A binder for this site on the crossover junction endodeoxyribonuclease RuvC faced a mixed surface, on which methionine and branched aliphatic side chains lay close to charged groups and exposed backbone. The chemical problem was to cover the nonpolar parts without stranding polar atoms away from water. All structures here were computed, and every change in binding was a prediction from the modelled interface, not a measurement.

The target sequence was: MRILGIDPGYAIMGYGVLDYNGNRFKTVGYGSVETEAGLPMPERLKLLYDGLTEIIQKYEPDEVSIEELFFNRNVTTAIGVGEARGVAMLACVEGGLVVSEYTPMQIKQALVGYGKAEKAQVQMMVKTILNLPEVPKPDDTADAVAAAICHAHSRNARGLGR

The starting minibinder, of 71 residues, was: QFSEENEKEYTELMKKIKELIEKYNNEILEEFLELAKEEYEEVKTDEELKELISFIKYFLKYIIIILKENQ

Backbone model:
Amino acid sequence: MRILGIDPGYAIMGYGVLDYNGNRFKTVGYGSVETEAGLPMPERLKLLYDGLTEIIQKYEPDEVSIEELFFNRNVTTAIGVGEARGVAMLACVEGGLVVSEYTPMQIKQALVGYGKAEKAQVQMMVKTILNLPEVPKPDDTADAVAAAICHAHSRNARGLGR
Amino acid sequence: QFSEENEKEYTELMKKIKELIEKYNNEILEEFLELAKEEYEEVKTDEELKELISFIKYFLKYIIIILKENQ
Repeated sequence: MRILGIDPGYAIMGYGVLDYNGNRFKTVGYGSVETEAGLPMPERLKLLYDGLTEIIQKYEPDEVSIEELFFNRNVTTAIGVGEARGVAMLACVEGGLVVSEYTPMQIKQALVGYGKAEKAQVQMMVKTILNLPEVPKPDDTADAVAAAICHAHSRNARGLGR
Repeated sequence: QFSEENEKEYTELMKKIKELIEKYNNEILEEFLELAKEEYEEVKTDEELKELISFIKYFLKYIIIILKENQ
């Protein structure tokens, strides 16, 4: 089955699309939707919505994984990320997709084997698990792919994947 | 101060990685070996060593599968 991972952000929204057969991953595609600084937030949010809608139509994922918002950040940044996240969720629901959410600690645990992993360790494991020649760039893309891997492992533990 | 058991486990895991490098000559293995050595240099507590051991075990789980299927 096909998983879409999303790292929500209003400047850069990372995405990764993986096929998972219960044993192995196959990378289908990854990238980012980027919006220019200086655009009004409503226009940036529409660009994110439209971009994600196109990704959903192109790849036809079965399930979606999104990183859960963690509230120990700057308030202004958190509001913008929350708005981008809401737009991403709306696009997924309109695409008929069920959205699963994972904390940064859950993603790190699933990728590295413990919840306090450093970014370099997560990125090494993304490269290893997917057998890629390079870590996906930008970092937002790598994070989205990591969220997709986390979902694949977590859905098995919840009995979703059988 | 690290427990003897954890230091022995780290040493055995690193030896296994070196053996895999010799057998498969894979770039990811070599990059991981360097990363693991650098992180070991920064380990200060036994808990940090156990975390590094977990990371190495998790890496080995995936890389062995990939190496056998691709080679």

The binder met the target with its second and third helices. Helix 2 laid I28, F32 and L35 against target T128 and M124, while its E31 and E39 reached target K127 and Q121. Helix 3 ran from E51, beside target Y114, through F55, Y58, F59, Y62, I63 and I66 to E69, which formed a salt bridge with target R24. Each round tested substitutions in the parent, the best design up to that point.

The first round examined F55→R, and the prediction was a large loss of binding. The phenylalanine on helix 3 had packed against target V112, Q121, M124 and M125, whereas the arginine variant could not be placed with confidence. A charge is costly to bury, and this largely nonpolar patch probably offered nothing in return.

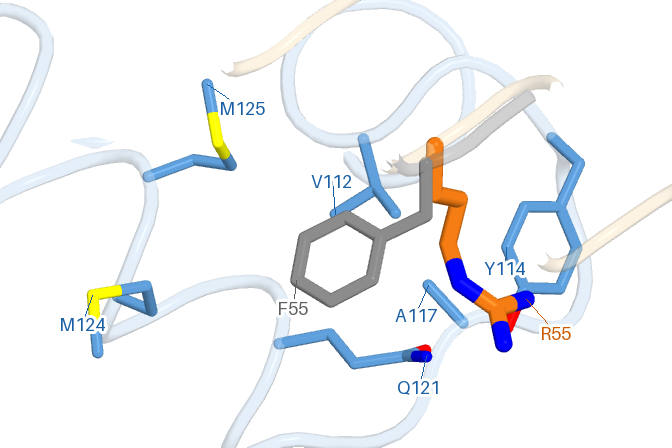
F55→R laid onto the parent's pose near target V112, Q121, M124 and M125, with the old side chain gray, the new one orange and target residues blue. Each close-up shows one of several predicted models, with close polar atoms joined by dashes; the text counts only contacts that most of the models share.

For E31→P, the computed verdict was a severely impaired binder. The glutamate had formed a salt bridge with target K127, and no reliable complex emerged without it in this variant. Proline also lacks the amide hydrogen that a helix needs, so distortion of helix 2 could have mattered more than the missing charge.

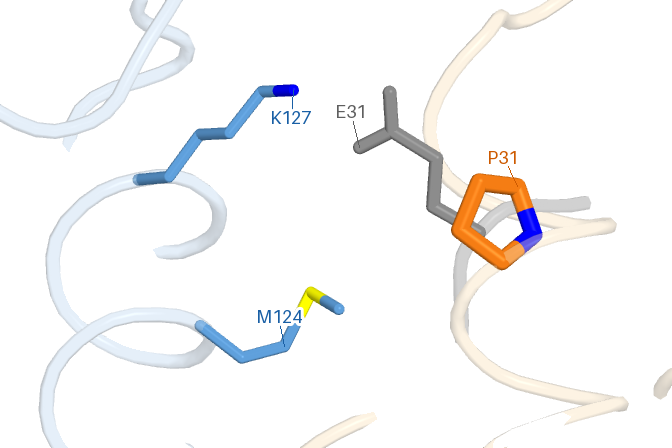
E31→P beside target M124 and K127.

Next to the parent, E39→L was predicted to bind about equally well. The glutamate had hydrogen-bonded to target Q121 but sat near the like charge of target E118. Leucine kept only the packing on Q121, while binder L35 and I66 picked up contacts with target A120 and T128, respectively. These gains and losses may have cancelled, and the parent was retained.

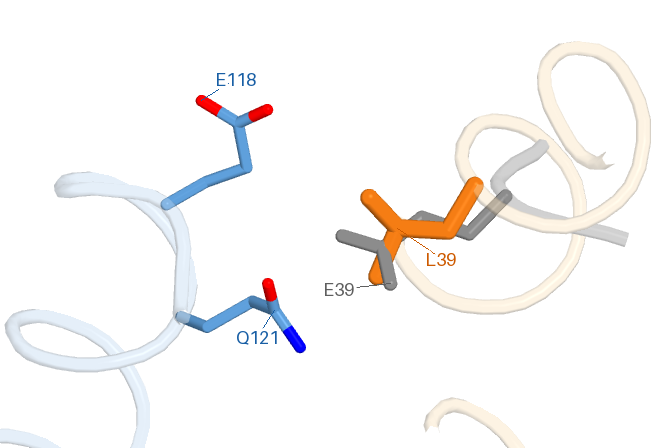
E39→L with target E118 and Q121.

The next round tried F59→R, which sharply reduced predicted binding. One helical turn beyond F55, this ring had rested on target M125 and T128. The arginine variant had no dependable pose, again suggesting that a charged group was ill suited to the nonpolar middle of the site.

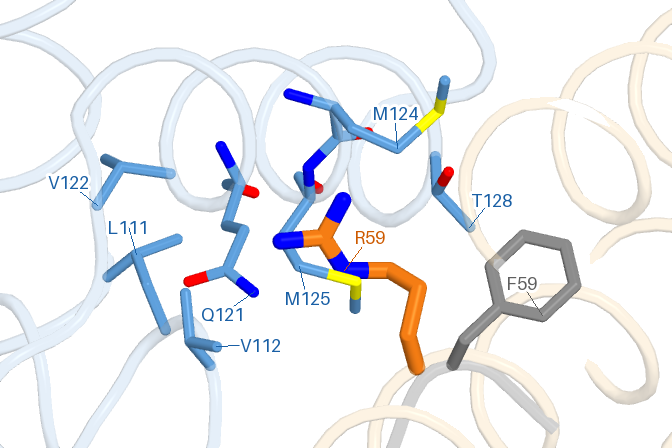
F59→R superimposed on the parent's pose, among target residues including V112, M124, M125 and T128.

The I66→V variant was judged an improved binder in the model. Isoleucine, toward the end of helix 3, had touched target I129 and N131; valine, one carbon smaller, kept only N131. Elsewhere, binder S54 gained a hydrogen bond to the backbone of target G113. The smaller side chain may have let the helix settle differently, and this variant became the parent.

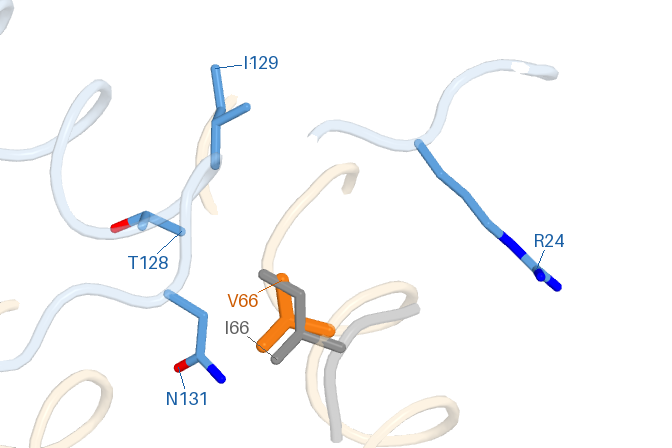
I66→V near target R24, T128, I129 and N131.

Compared with this parent, F55→Q/Y58→R was expected to bind far worse. F55 had covered its patch around target M124 and M125, and Y58 had lain against target V112 and G113. With both rings replaced by polar side chains, the binder had no credible placement. The loss at 55 might have sufficed, but the two effects could not be separated.

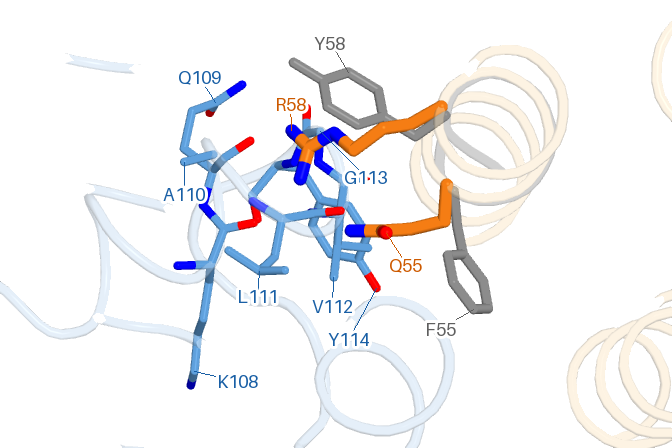
F55→Q/Y58→R laid onto the parent's pose beside the target stretch from K108 to Y114.

With I63→D, the calculation called for much weaker binding. The isoleucine had packed on target T128, and the aspartate variant yielded no trustworthy complex. A short carboxylate is hard to keep hydrated in a packed interface and is a poor helix former, and either property could have contributed.

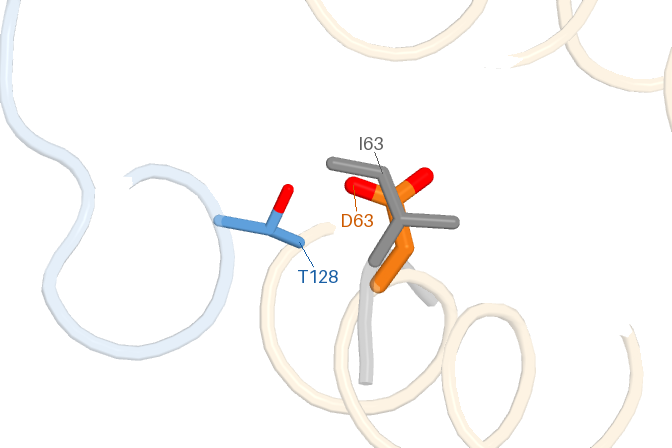
I63→D next to target T128.

The F55→I variant was also classed as greatly impaired in predicted binding. Although isoleucine preserved nonpolar character, no well-defined pose replaced the one in which phenylalanine spanned target V112, Q121, M124 and M125. Hydrophobicity alone was evidently insufficient, and the reach or flat face of the ring seemed to matter.

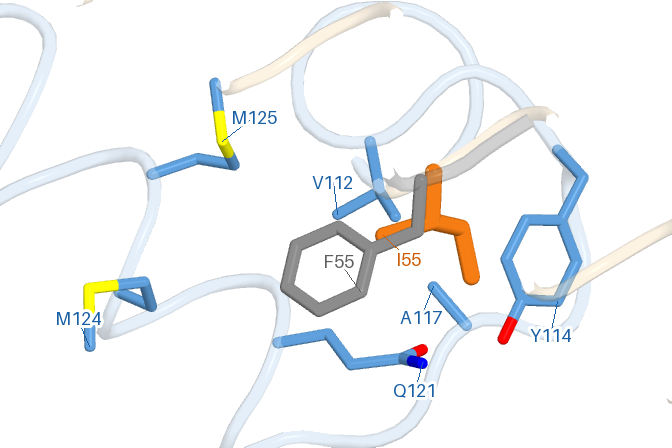
F55→I overlaid on the parent's pose, with target residues including V112, Q121, M124 and M125.

Set beside the parent, E39→D bound about as well in the model. The shorter aspartate kept the hydrogen bond to target Q121 and gave up the packing against it. Since leucine had done the reverse with equally little effect, neither interaction appeared individually essential. Glutamate stayed.

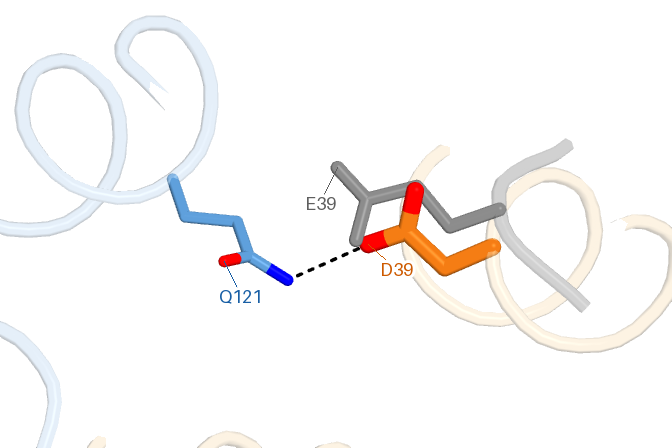
E39→D facing target Q121.

The following round examined L35→S, which lowered predicted binding. Leucine on helix 2 had packed against target M124, but serine made no consistent contact with the target. The small hydroxyl side chain probably left part of the methionine uncovered, although the penalty was milder than those at 55 and 59.

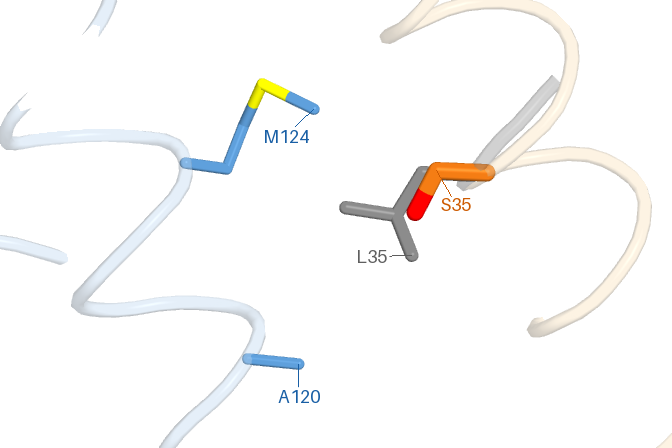
L35→S near target A120 and M124.

For Y58→Q, the computed verdict was a greatly improved binder. In the parent, tyrosine had packed on target V112 and G113. Glutamine packed on L111 and V112 and hydrogen-bonded to the backbone of target A110, recovering contacts with A110 and L111 that tyrosine had made in the starting design. Its slim, flexible amide may have fitted this exposed backbone more easily than a rigid ring. The bond from binder S54 to target G113 disappeared, so the improvement did not depend on it. This variant became the parent.

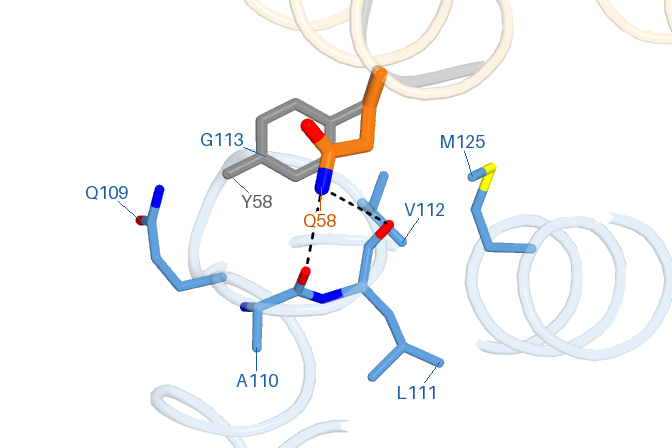
Y58→Q beside target Q109 to G113 and M125.

Relative to the new parent, I28→A/F32→Y was predicted to bind far worse. On helix 2, I28 had packed against target K127 and T128, and F32 against M124. The variant's position on the target was left uncertain. Alanine removed nonpolar bulk and tyrosine added a hydroxyl that might have been buried, but neither could be blamed alone.

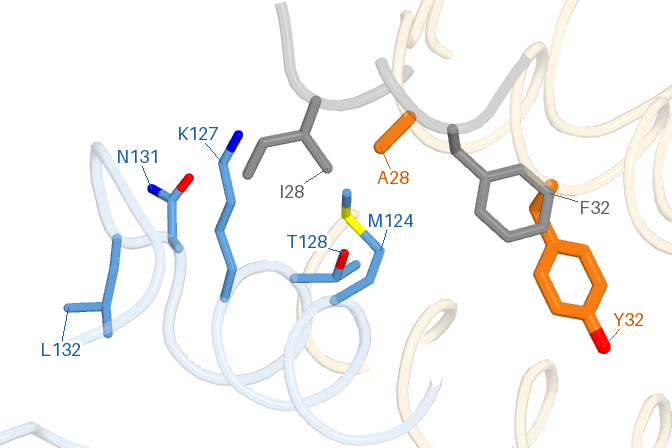
I28→A/F32→Y with target M124, K127, T128, N131 and L132.

The pair E31→G/E39→D came next and left predicted binding essentially unchanged. Glycine lost the salt bridge to target K127 and only grazed M124, while aspartate again held the hydrogen bond to Q121. The bridge thus appeared dispensable, at least in this pairing, which supported backbone distortion as the explanation for the proline result. Neither substitution was kept.

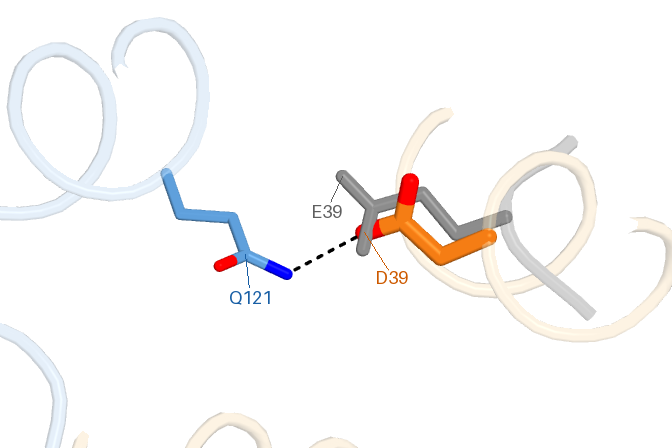
The E39→D substitution of this pair, beside target Q121.

The E31→W variant was rated a much poorer binder by the calculation. It too gave up the salt bridge to target K127, and it could not be positioned reliably. Because glycine had been tolerated, the bulk of the indole was a likelier cause than the lost charge.

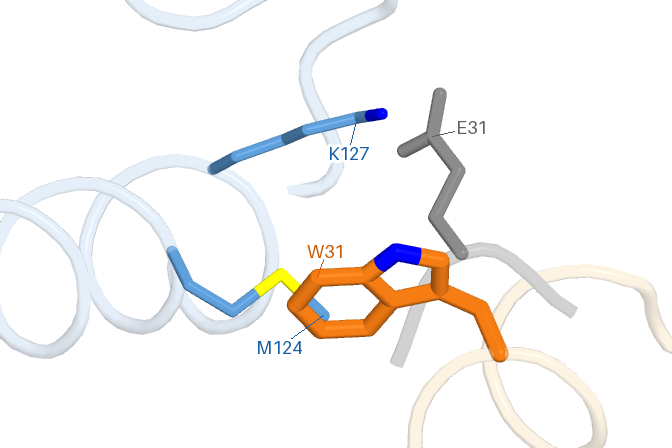
E31→W near target M124 and K127.

Against the parent, I28→Q was expected to bind worse. Glutamine traded packing on target K127 and T128 for a hydrogen bond to T128. Farther away, binder E39 stopped packing on target Q121, and binder F55 lost target M124. The new bond apparently did not repay the loss of a nonpolar support that helped seat the interface.

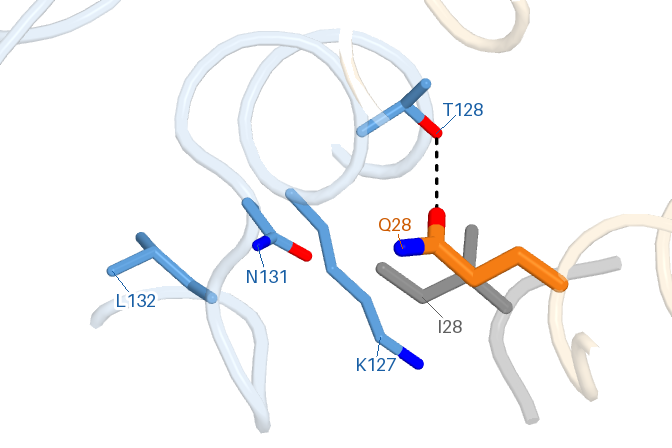
I28→Q with target K127, T128, N131 and L132.

A round with N70→Q produced no appreciable change in predicted binding. At the far end of helix 3, both amides merely brushed target N131. The extra methylene seemed to find nothing useful within reach, and asparagine was retained.

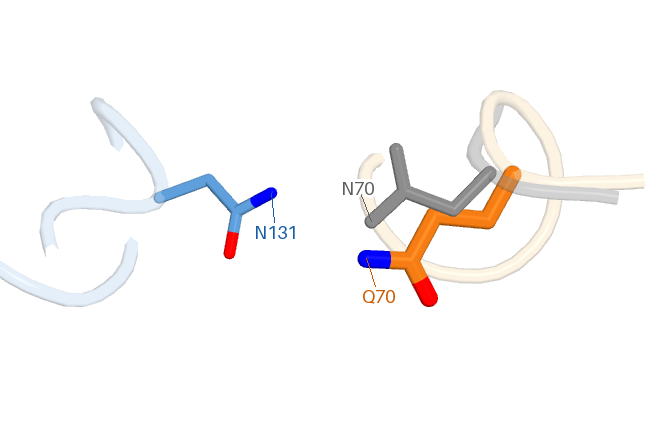
N70→Q near target N131.

For F55→L, the modelled verdict was a severely weakened binder. The packing on target V112, Q121, M124 and M125 gave way to an unresolved pose. Leucine suits a helix better than isoleucine does, yet fared no better, which pointed to the missing ring rather than to helix stability.

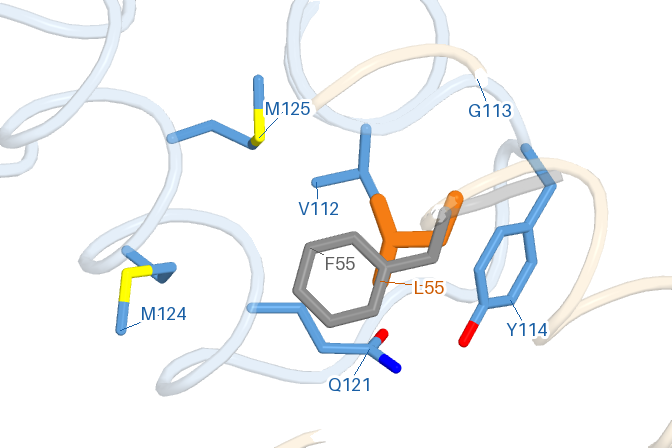
F55→L placed on the parent's pose, among target residues including V112, Q121, M124 and M125.

Next to the parent, E30→K/Y62→N was predicted to bind better. Binder position 30 made no lasting target contact as either glutamate or lysine. At 62, asparagine kept the packing on target M125 and I129 but lost the tyrosine's packing and hydrogen bond with target H153. These contacts did not explain the gain, and neither substitution was tested alone. Both were carried forward.

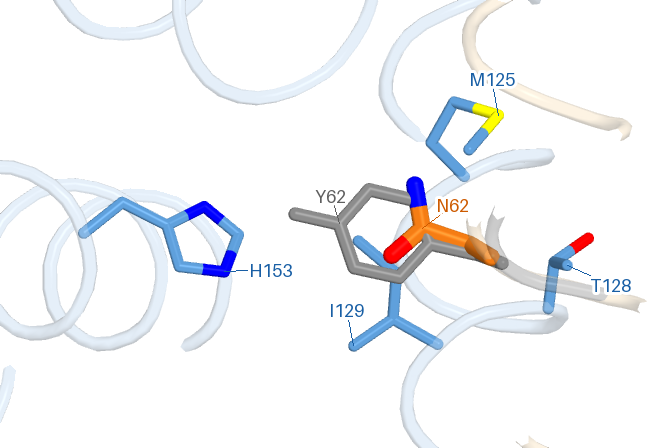
The Y62→N substitution of this pair, with target M125, T128, I129 and H153.

The best design overall therefore carried E30→K/Y58→Q/Y62→N/I66→V and was predicted to bind far better than the starting design, with a confidently modelled interface.

Its sequence was: QFSEENEKEYTELMKKIKELIEKYNNEILKEFLELAKEEYEEVKTDEELKELISFIKQFLKNIIIVLKENQ

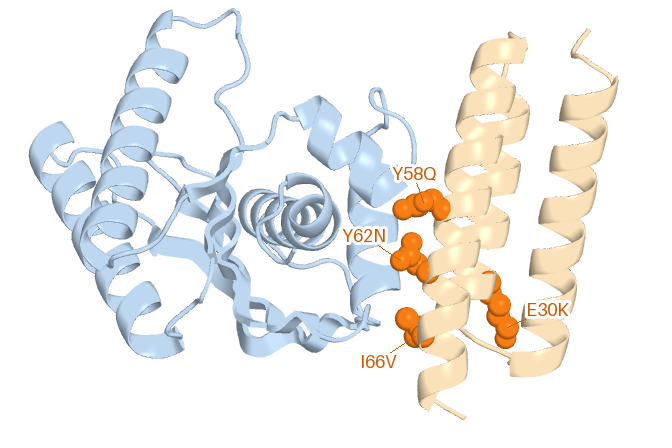
The final complex, with the target pale blue, the binder pale orange and the side chains that differ from the start as orange spheres.

Taken together, the predictions favored a nonpolar core over target V112, M124, M125 and T128. Binder position 55 called for phenylalanine, which neither arginine nor the aliphatic residues tried could replace. F59 and I63 continued this core, and a charge at either was heavily penalized. On helix 2, I28 and L35 were preferred to polar replacements, while F32 lay on target M124 but was never varied alone.

Around that core, the predictions favored smaller side chains on helix 3: glutamine at 58, reaching the backbone of target A110, valine at 66, and asparagine at 62 when accompanied by lysine at 30. Positions 39 and 70 tolerated the substitutions tried, and the salt bridge from 31 appeared optional, provided that proline and tryptophan were avoided there. The designs that fared best in the model kept the central packing intact and placed their new polar groups at its margins.